Interviewer: The target is [ribosomal protein bS18]-alanine N-acetyltransferase from Gammaproteobacteria, and the binder is a nanobody.

Target sequence: MLRTLYPSDLDQLLTIENAVHVVPWTDTTFKACFQAGYVGWVVEIDKKIAGFIIISITIEECHILNLGVANEYQHQGWGRKLLQHALFHARDHGVGIAYLEVRRSNSRAIALYRKMKFHLVGERKDYYPTVSGHEDALIFAISLHDFK

Starting nanobody: QVQLVETGGGLVQPGGSLRLSCTASGFTSLLYIMNWVRQAPGKGLEWLSGIEILLGYTYYADSVKGRFTISRDNAKNTLYLQMNSLQPDDTAVYFCAKDGSFYARYVGNLGDFAYWGQGTQVTVSS

This is the structural model for those sequences.
Amino acid sequence: MLRTLYPSDLDQLLTIENAVHVVPWTDTTFKACFQAGYVGWVVEIDKKIAGFIIISITIEECHILNLGVANEYQHQGWGRKLLQHALFHARDHGVGIAYLEVRRSNSRAIALYRKMKFHLVGERKDYYPTVSGHEDALIFAISLHDFK
Amino acid sequence: QVQLVETGGGLVQPGGSLRLSCTASGFTSLLYIMNWVRQAPGKGLEWLSGIEILLGYTYYADSVKGRFTISRDNAKNTLYLQMNSLQPDDTAVYFCAKDGSFYARYVGNLGDFAYWGQGTQVTVSS
Repeated sequence: MLRTLYPSDLDQLLTIENAVHVVPWTDTTFKACFQAGYVGWVVEIDKKIAGFIIISITIEECHILNLGVANEYQHQGWGRKLLQHALFHARDHGVGIAYLEVRRSNSRAIALYRKMKFHLVGERKDYYPTVSGHEDALIFAISLHDFK
Repeated sequence: QVQLVETGGGLVQPGGSLRLSCTASGFTSLLYIMNWVRQAPGKGLEWLSGIEILLGYTYYADSVKGRFTISRDNAKNTLYLQMNSLQPDDTAVYFCAKDGSFYARYVGNLGDFAYWGQGTQVTVSS
């Protein structure tokens, strides 16, 4: 069941985040998002969170900030469902465009975004830290005007 | 309106330490990088360090790596630069600066900075 993400979900979000992301968000980062009023959704199955998304929405644009699906629930379309729901929400609030940034090396996420019809619109050199240095971020966008 | 105000500059002896602060106001997003930049007497601008505000990723110029530490307190909208092992060639006006574009081309690109503080003087003198 897809539902609104609440700050009380934090412990389960951290469990997923630490298991699925190379450089996981900290509890401080999640709390900063909650304090900023950023919104999100979770997929909940039998009171367990299977996946989550967090976005920032302004009057003009939406930014997809984090998307995670727990390992045991991957490859079942939950990432796509979470992303699609967030994009419908942004469109329904009058937002015309959504952006995201992704590590150049994250080919699985890039494939999802391309299937969702995101377009590469730029890059941010050396944005993401790695163990030995930094890695580029690819910037993708999708128009929400006709998003269905 | 966006405003950046630096404080914490002053006179310090070689080998000493100083902590600079930059208070930010007028921002509605956490999706940006804050930076420290300095200008020594008679020199151009030198980018020193940056921090991505939401995620906390930090970046340092080689000239200050290991001696300077950037941090932030998002609840106070305040950026910090802890400067250790200061030497006379660290004497400069120190600025905080914010990028103005989602599409900044690289971290530390001075041309992408849209908002600047007025600066705070740091003097390292024996």

With residues numbered sequentially along each chain, how does this design sit?

Designer: All structures and binding effects here are computed, and none has been checked by experiment. In the binder's CDR1, Leu30 rests on target Ala32, and Leu31 on target His63 and Leu65. In CDR2, Leu54 and Leu55 cover target Trp25, Thr29 and Cys33, while Glu52, Tyr57 and Tyr59 gather around target Tyr127. CDR3 lays Tyr103 against target Tyr99 and Ile139, and its backbone hydrogen-bonds to target Arg124 and Lys125.

Interviewer: What happens in the first trial, A104S/V107I in CDR3?

Designer: It gives a far better predicted binder, which becomes the parent sequence. Both positions only graze the target before and after. Nearby, however, binder Arg105 gains a salt bridge to target Glu123, and binder Tyr106 meets target Lys125. The pair may help indirectly by settling the loop.

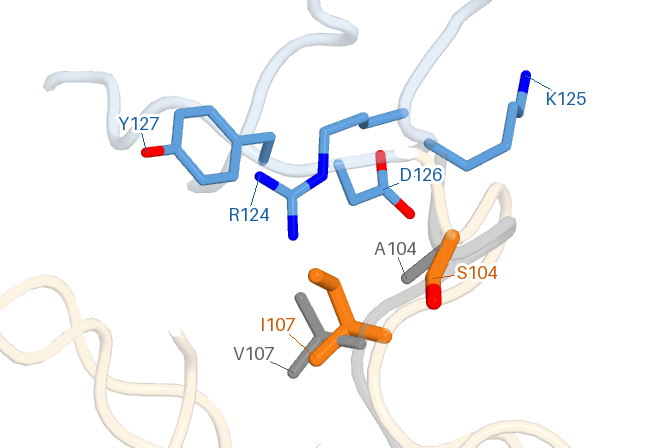
A104S/V107I near target Arg124, Lys125 and Tyr127, with old side chains gray, new ones orange and target residues blue. These views use one predicted model apiece and draw its polar contacts as dashes; the text follows the consensus of the predictions, so the two can differ.

Interviewer: What about L30Y/Y106W, in CDR1 and CDR3?

Designer: That is predicted to impair binding greatly. Binder Tyr30 keeps the leucine's contacts and adds target Ala36, while Trp106 lies against target Lys125 as the tyrosine does. These contacts don't explain the loss.

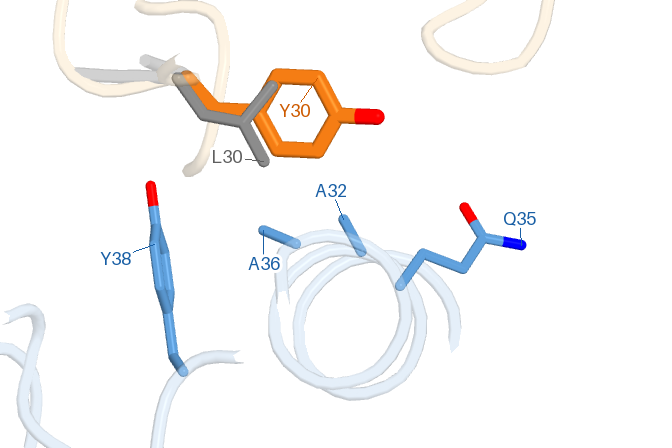
L30Y beside target Ala32, Ala36 and Tyr38.

Interviewer: And Y57I/R105S?

Designer: It is computed to be highly unfavorable. The binder's Tyr57 ring spans target Tyr127, Tyr128 and Pro129, whereas isoleucine reaches only the proline. Ser105 gives up the salt bridge to target Glu123 and the backbone bond to Lys125. Either mutation could be costly.

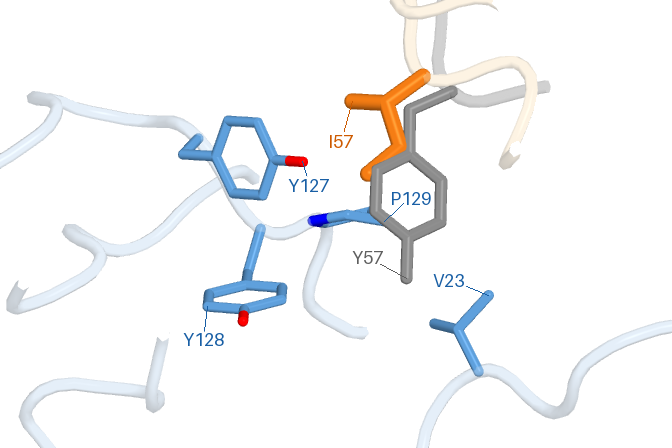
Y57I with target Tyr127, Tyr128 and Pro129.

Interviewer: How does L55Y/Y59K fare in CDR2?

Designer: It is far inferior by the score. Tyr55 stays on target Trp25 and adds a hydrogen bond to the Leu65 backbone. Lys59 trades contacts with target Tyr127 and His134 for a salt bridge to Asp126, and binder Arg105 loses its bridge. The new charge pair may be a poor substitute for the ring.

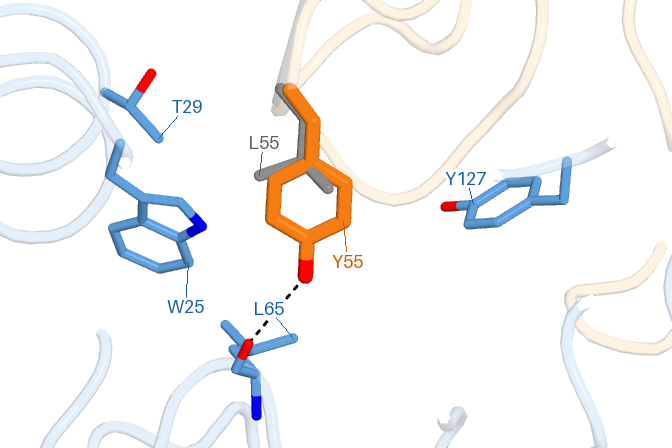
L55Y among target Trp25, Thr29, Leu65 and Tyr127.

Interviewer: What does E52D/Y57F do?

Designer: It is predicted to improve binding, and both mutations join the parent sequence. The shorter Asp52 still touches target Tyr127 and now hydrogen-bonds to it. Phe57 retains target Tyr127, Tyr128 and Pro129, suggesting that the lost hydroxyl is dispensable. The new bond may explain the gain, but neither mutation is tested alone.

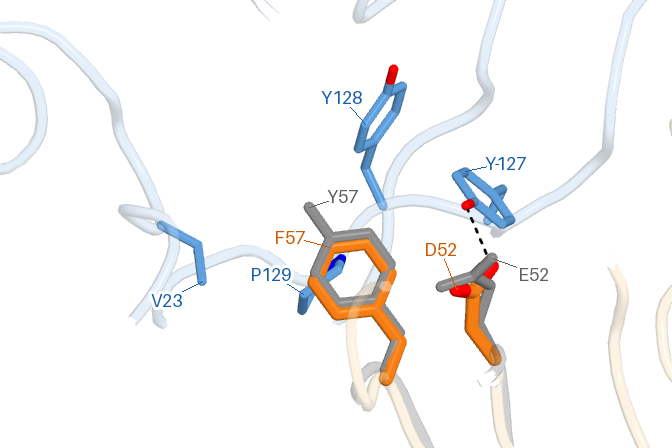
E52D/Y57F beside target Tyr127, Tyr128 and Pro129.

Interviewer: And D52P/L55T?

Designer: The pair is predicted to destabilize the complex severely. Pro52 cannot make the side-chain hydrogen bond and scarcely reaches target Tyr127. Thr55 still meets target Trp25, but binder Phe57 slips from target Tyr127 and Tyr128 toward Val23, so CDR2 may be distorted.

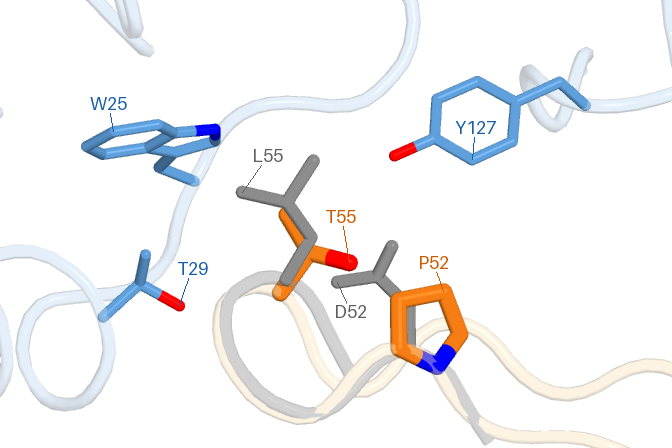
D52P/L55T with target Trp25, Thr29 and Tyr127.

Interviewer: Back in CDR3, what comes of Y103T/I107E?

Designer: A much poorer predicted binder. The small Thr103 keeps target Tyr99 but loses Ile139, while position 107 remains peripheral. Binder Arg105 also loses its salt bridge and backbone bond, and ends up near target Arg124, where like charges may repel.

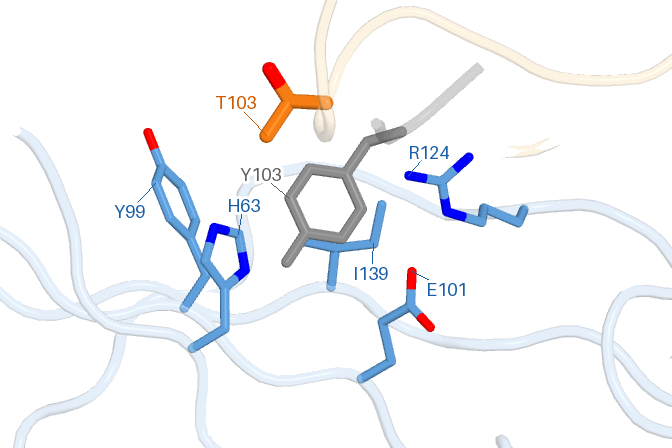
Y103T with target Tyr99, Arg124 and Ile139.

Interviewer: How about L31V/Y59H?

Designer: It is computed to be strongly unfavorable. The shorter Val31 holds target Leu65 but not His63. His59 bonds to the backbone of target Asp126 and Tyr127 but loses His134. CDR3 also sheds its bonds to target Glu123, Arg124 and Lys125, so the damage seems to spread.

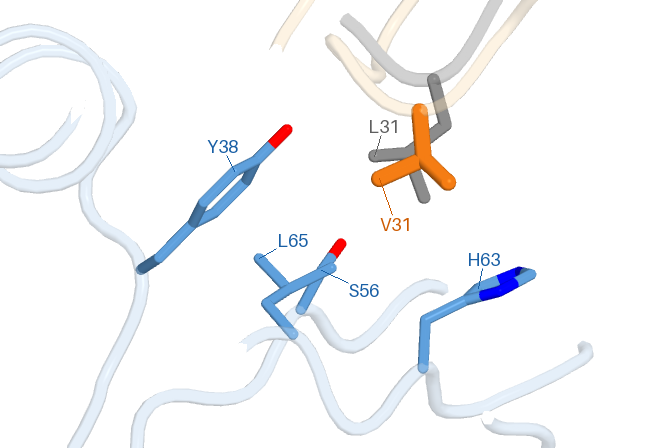
L31V near target His63 and Leu65.

Interviewer: What if leucine and isoleucine are exchanged, in I33L/L54I?

Designer: The variant is far inferior by the score. In the parent sequence, Ile33 of CDR1 touches target Tyr127, and Leu54 touches target Thr29 and Cys33. The variant cannot be placed reliably on the target, so there are no new contacts to interpret.

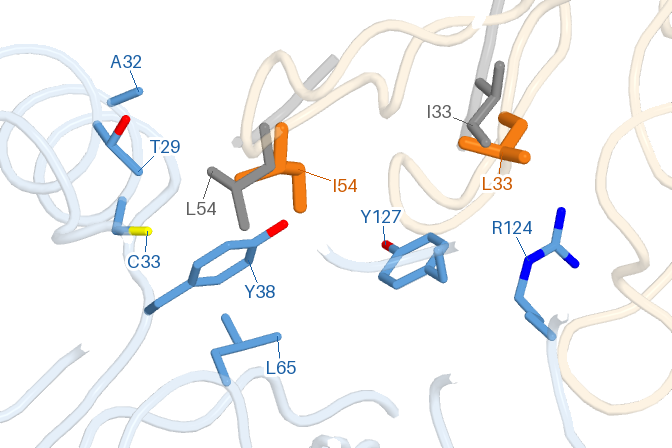
I33L/L54I with target Thr29, Cys33 and Tyr127.

Interviewer: And L55T/F57I?

Designer: This is predicted to impair binding sharply. Thr55 only brushes target Trp25, and Ile57 keeps target Pro129 but loses Tyr127 and Tyr128. Binder Arg105 loses its salt bridge too. As with Y57I, a branched side chain seems unable to replace a flat ring.

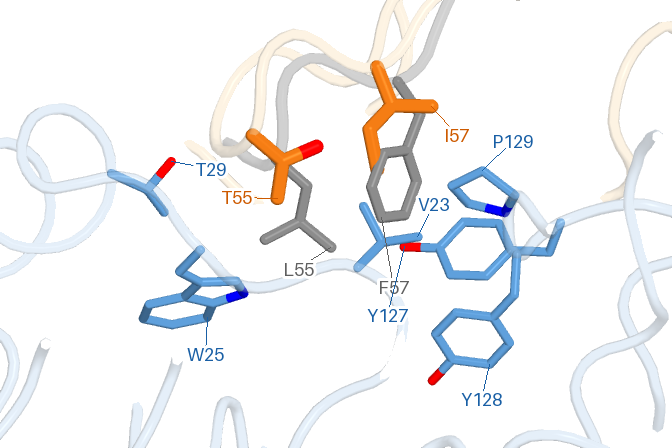
L55T/F57I with target Trp25, Tyr127, Tyr128 and Pro129.

Interviewer: What is the result of L55R/F102P?

Designer: It is predicted to stabilize the complex and becomes the parent sequence. Where leucine simply leans on target Trp25, Arg55 forms a salt bridge with target Glu101 and hydrogen bonds to Tyr127 and the Leu65 backbone. Pro102 gives up target His63 but keeps the backbone bond to Arg124. Arginine's reach and charged tip plausibly suit these polar groups, though the proline may contribute too.

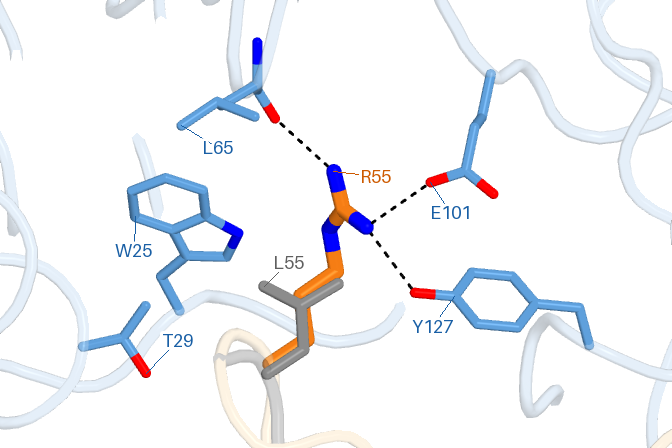
L55R among target Trp25, Leu65, Glu101 and Tyr127.

Interviewer: On that parent sequence, how does F57I/Y106W do?

Designer: It is a far poorer predicted binder. Phe57 here covers target Val23, Tyr127, Tyr128 and Pro129, and isoleucine again retains only Pro129. Trp106 preserves contact with target Lys125. The missing ring is the visible suspect, but both mutations also appear in earlier losing pairs.

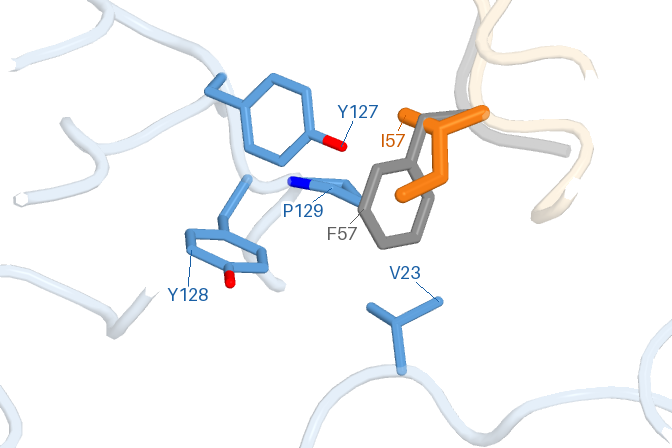
F57I beside target Val23, Tyr127, Tyr128 and Pro129.

Interviewer: What about Y59W/S104R?

Designer: That is computed to be very unfavorable. Trp59 keeps the tyrosine's contacts and adds a bond to the backbone of target Asp126. Arg104 loses the backbone bond that Ser104 now makes to target Arg124, and binder Leu30 and Tyr103 lose some packing. The cost may therefore lie away from position 59.

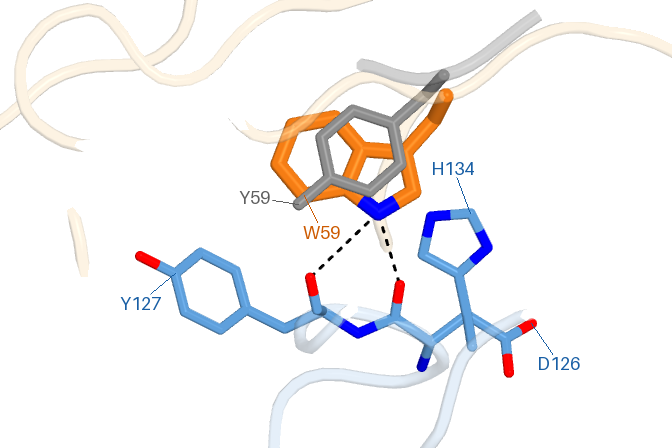
Y59W with target Asp126, Tyr127 and His134.

Interviewer: And L31M/Y59R?

Designer: It is predicted to destabilize the complex greatly. Met31 touches the same residues as leucine. Arg59 keeps target His134 and bonds to the Asp126 backbone but leaves Tyr127, while binder Ser104 loses its backbone bond. As with lysine, a flexible cation seems a poor replacement for the ring.

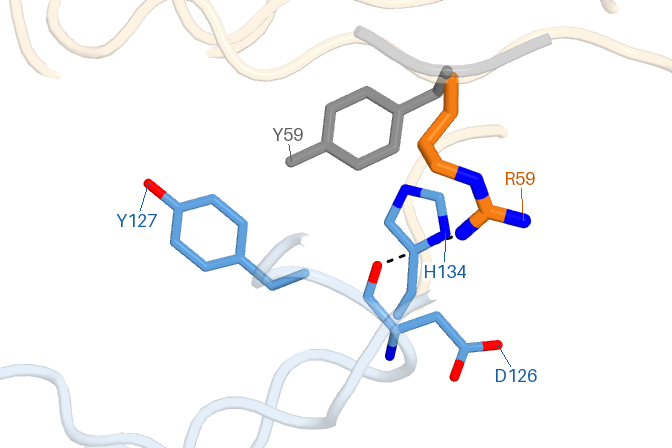
Y59R near target Asp126, Tyr127 and His134.

Interviewer: Where does L54W/Y103R rank?

Designer: It is much inferior by the score. The bulky Trp54 loses the leucine's packing and backbone bond with target Thr29. Arg103 gains a salt bridge to target Glu61 and keeps Tyr99 and Ile139, but drops His63, Glu101 and Arg124. The bridge apparently cannot repay the combined losses.

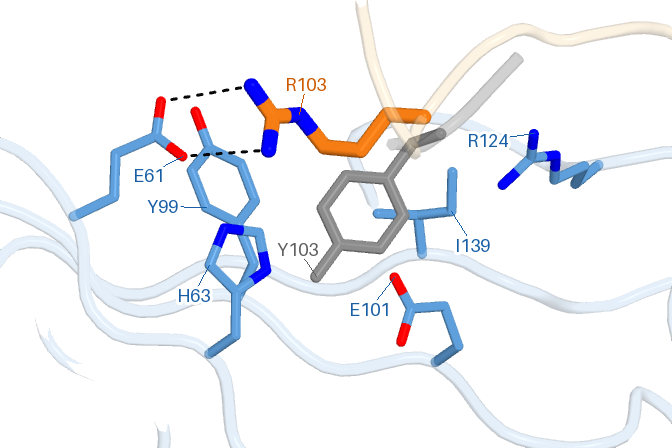
Y103R among target Glu61, His63, Tyr99 and Ile139.

Interviewer: What follows from I33E/Y103I?

Designer: Binding is predicted to be heavily impaired. Glu33 turns a glancing contact with target Arg124 into a salt bridge, but Ile103 retains only target Tyr99 from the tyrosine's broad footprint. Binder Pro102 loses its backbone bond and Arg105 its bridge, suggesting that Tyr103 helps seat CDR3.

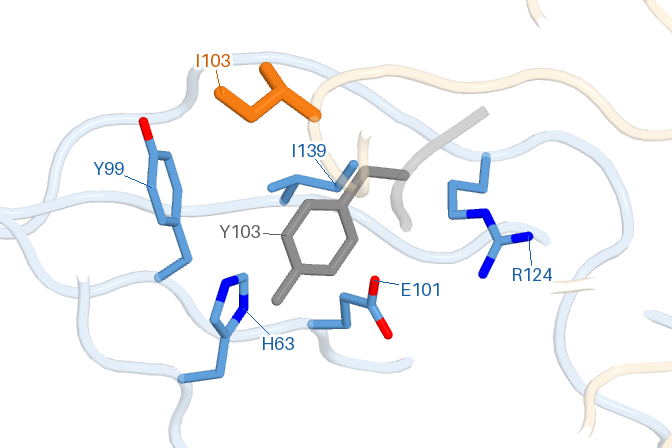
Y103I with target His63, Tyr99, Glu101 and Ile139.

Interviewer: How about D52I/R55F?

Designer: It makes a much poorer predicted binder. Ile52 touches target Tyr127 and Phe55 touches target Trp25, but the hydrogen bonds to target Tyr127 and Leu65 vanish, along with the bridge to Glu101. Nonpolar contact seems unable to replace this polar network.

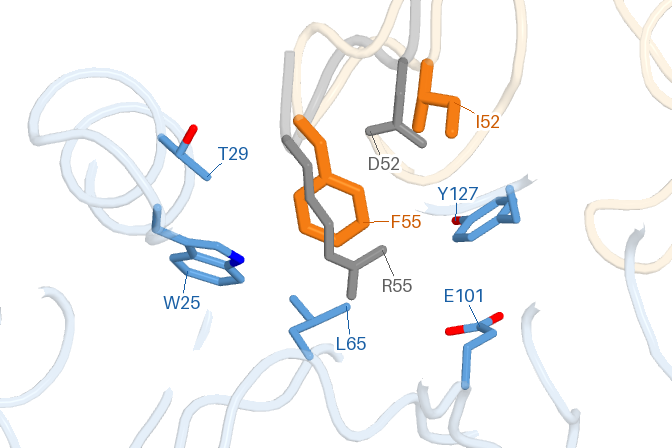
D52I/R55F among target Trp25, Leu65, Glu101 and Tyr127.

Interviewer: And P102Q/S104W?

Designer: It is computed to be unfavorable. Gln102 keeps the backbone bond to target Arg124, whereas Trp104 exchanges its own for contact with target Val121 and Gly122. Binder Arg105 loses its salt bridge, perhaps because the large ring shifts the loop.

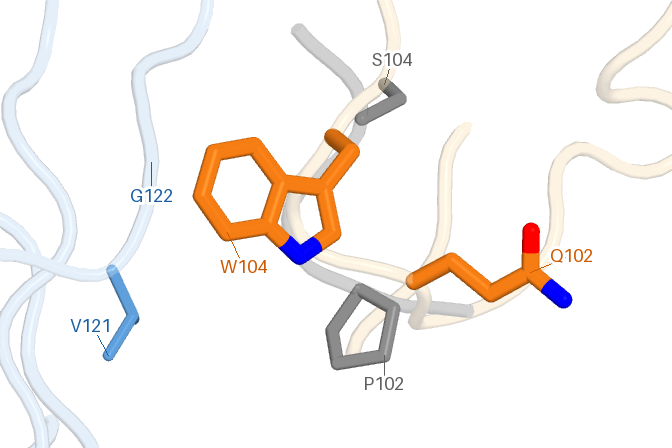
P102Q/S104W near target Val121 and Gly122, with the old binder laid onto the new pose.

Interviewer: Which design is best overall?

Designer: The one carrying E52D/L55R/Y57F/F102P/A104S/V107I. It is a far better predicted binder than the start, and its interface is modeled with confidence.

Final sequence: QVQLVETGGGLVQPGGSLRLSCTASGFTSLLYIMNWVRQAPGKGLEWLSGIDILRGFTYYADSVKGRFTISRDNAKNTLYLQMNSLQPDDTAVYFCAKDGSPYSRYIGNLGDFAYWGQGTQVTVSS

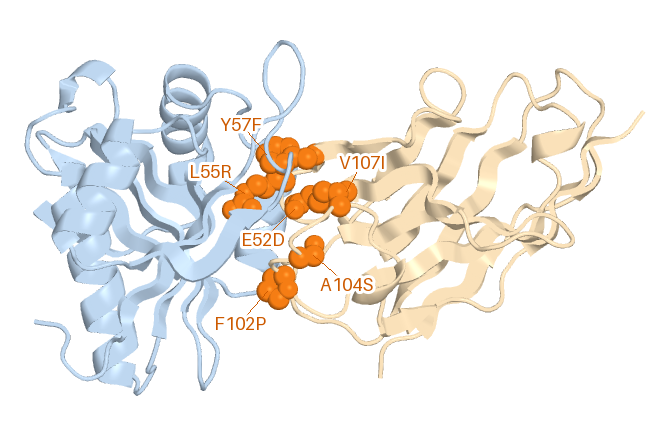
The whole final complex, with the target pale blue, the binder pale orange and side chains that differ from the start as orange spheres.

Interviewer: What does this target want from a binder?

Designer: The predictions favor surrounding target Tyr127 with a short hydrogen-bond acceptor at binder position 52, an aromatic ring at 57 and tyrosine at 59, while Arg55 reaches both that residue and target Glu101. In CDR3 they favor Tyr103 spread across the target's strands, a small residue at 104, and Arg105 paired with target Glu123, with the loop's backbone bonded to target Arg124 and Lys125. Binder leucines 30, 31 and 54 supply nonpolar contact along the target's helix and neighboring strand.

They disfavor removing the rings at 57, 59 or 103, even in exchange for a salt bridge, making 52 and 55 nonpolar, and adding bulk at 104. Because the mutations all come in pairs, each preference at a single position remains an inference.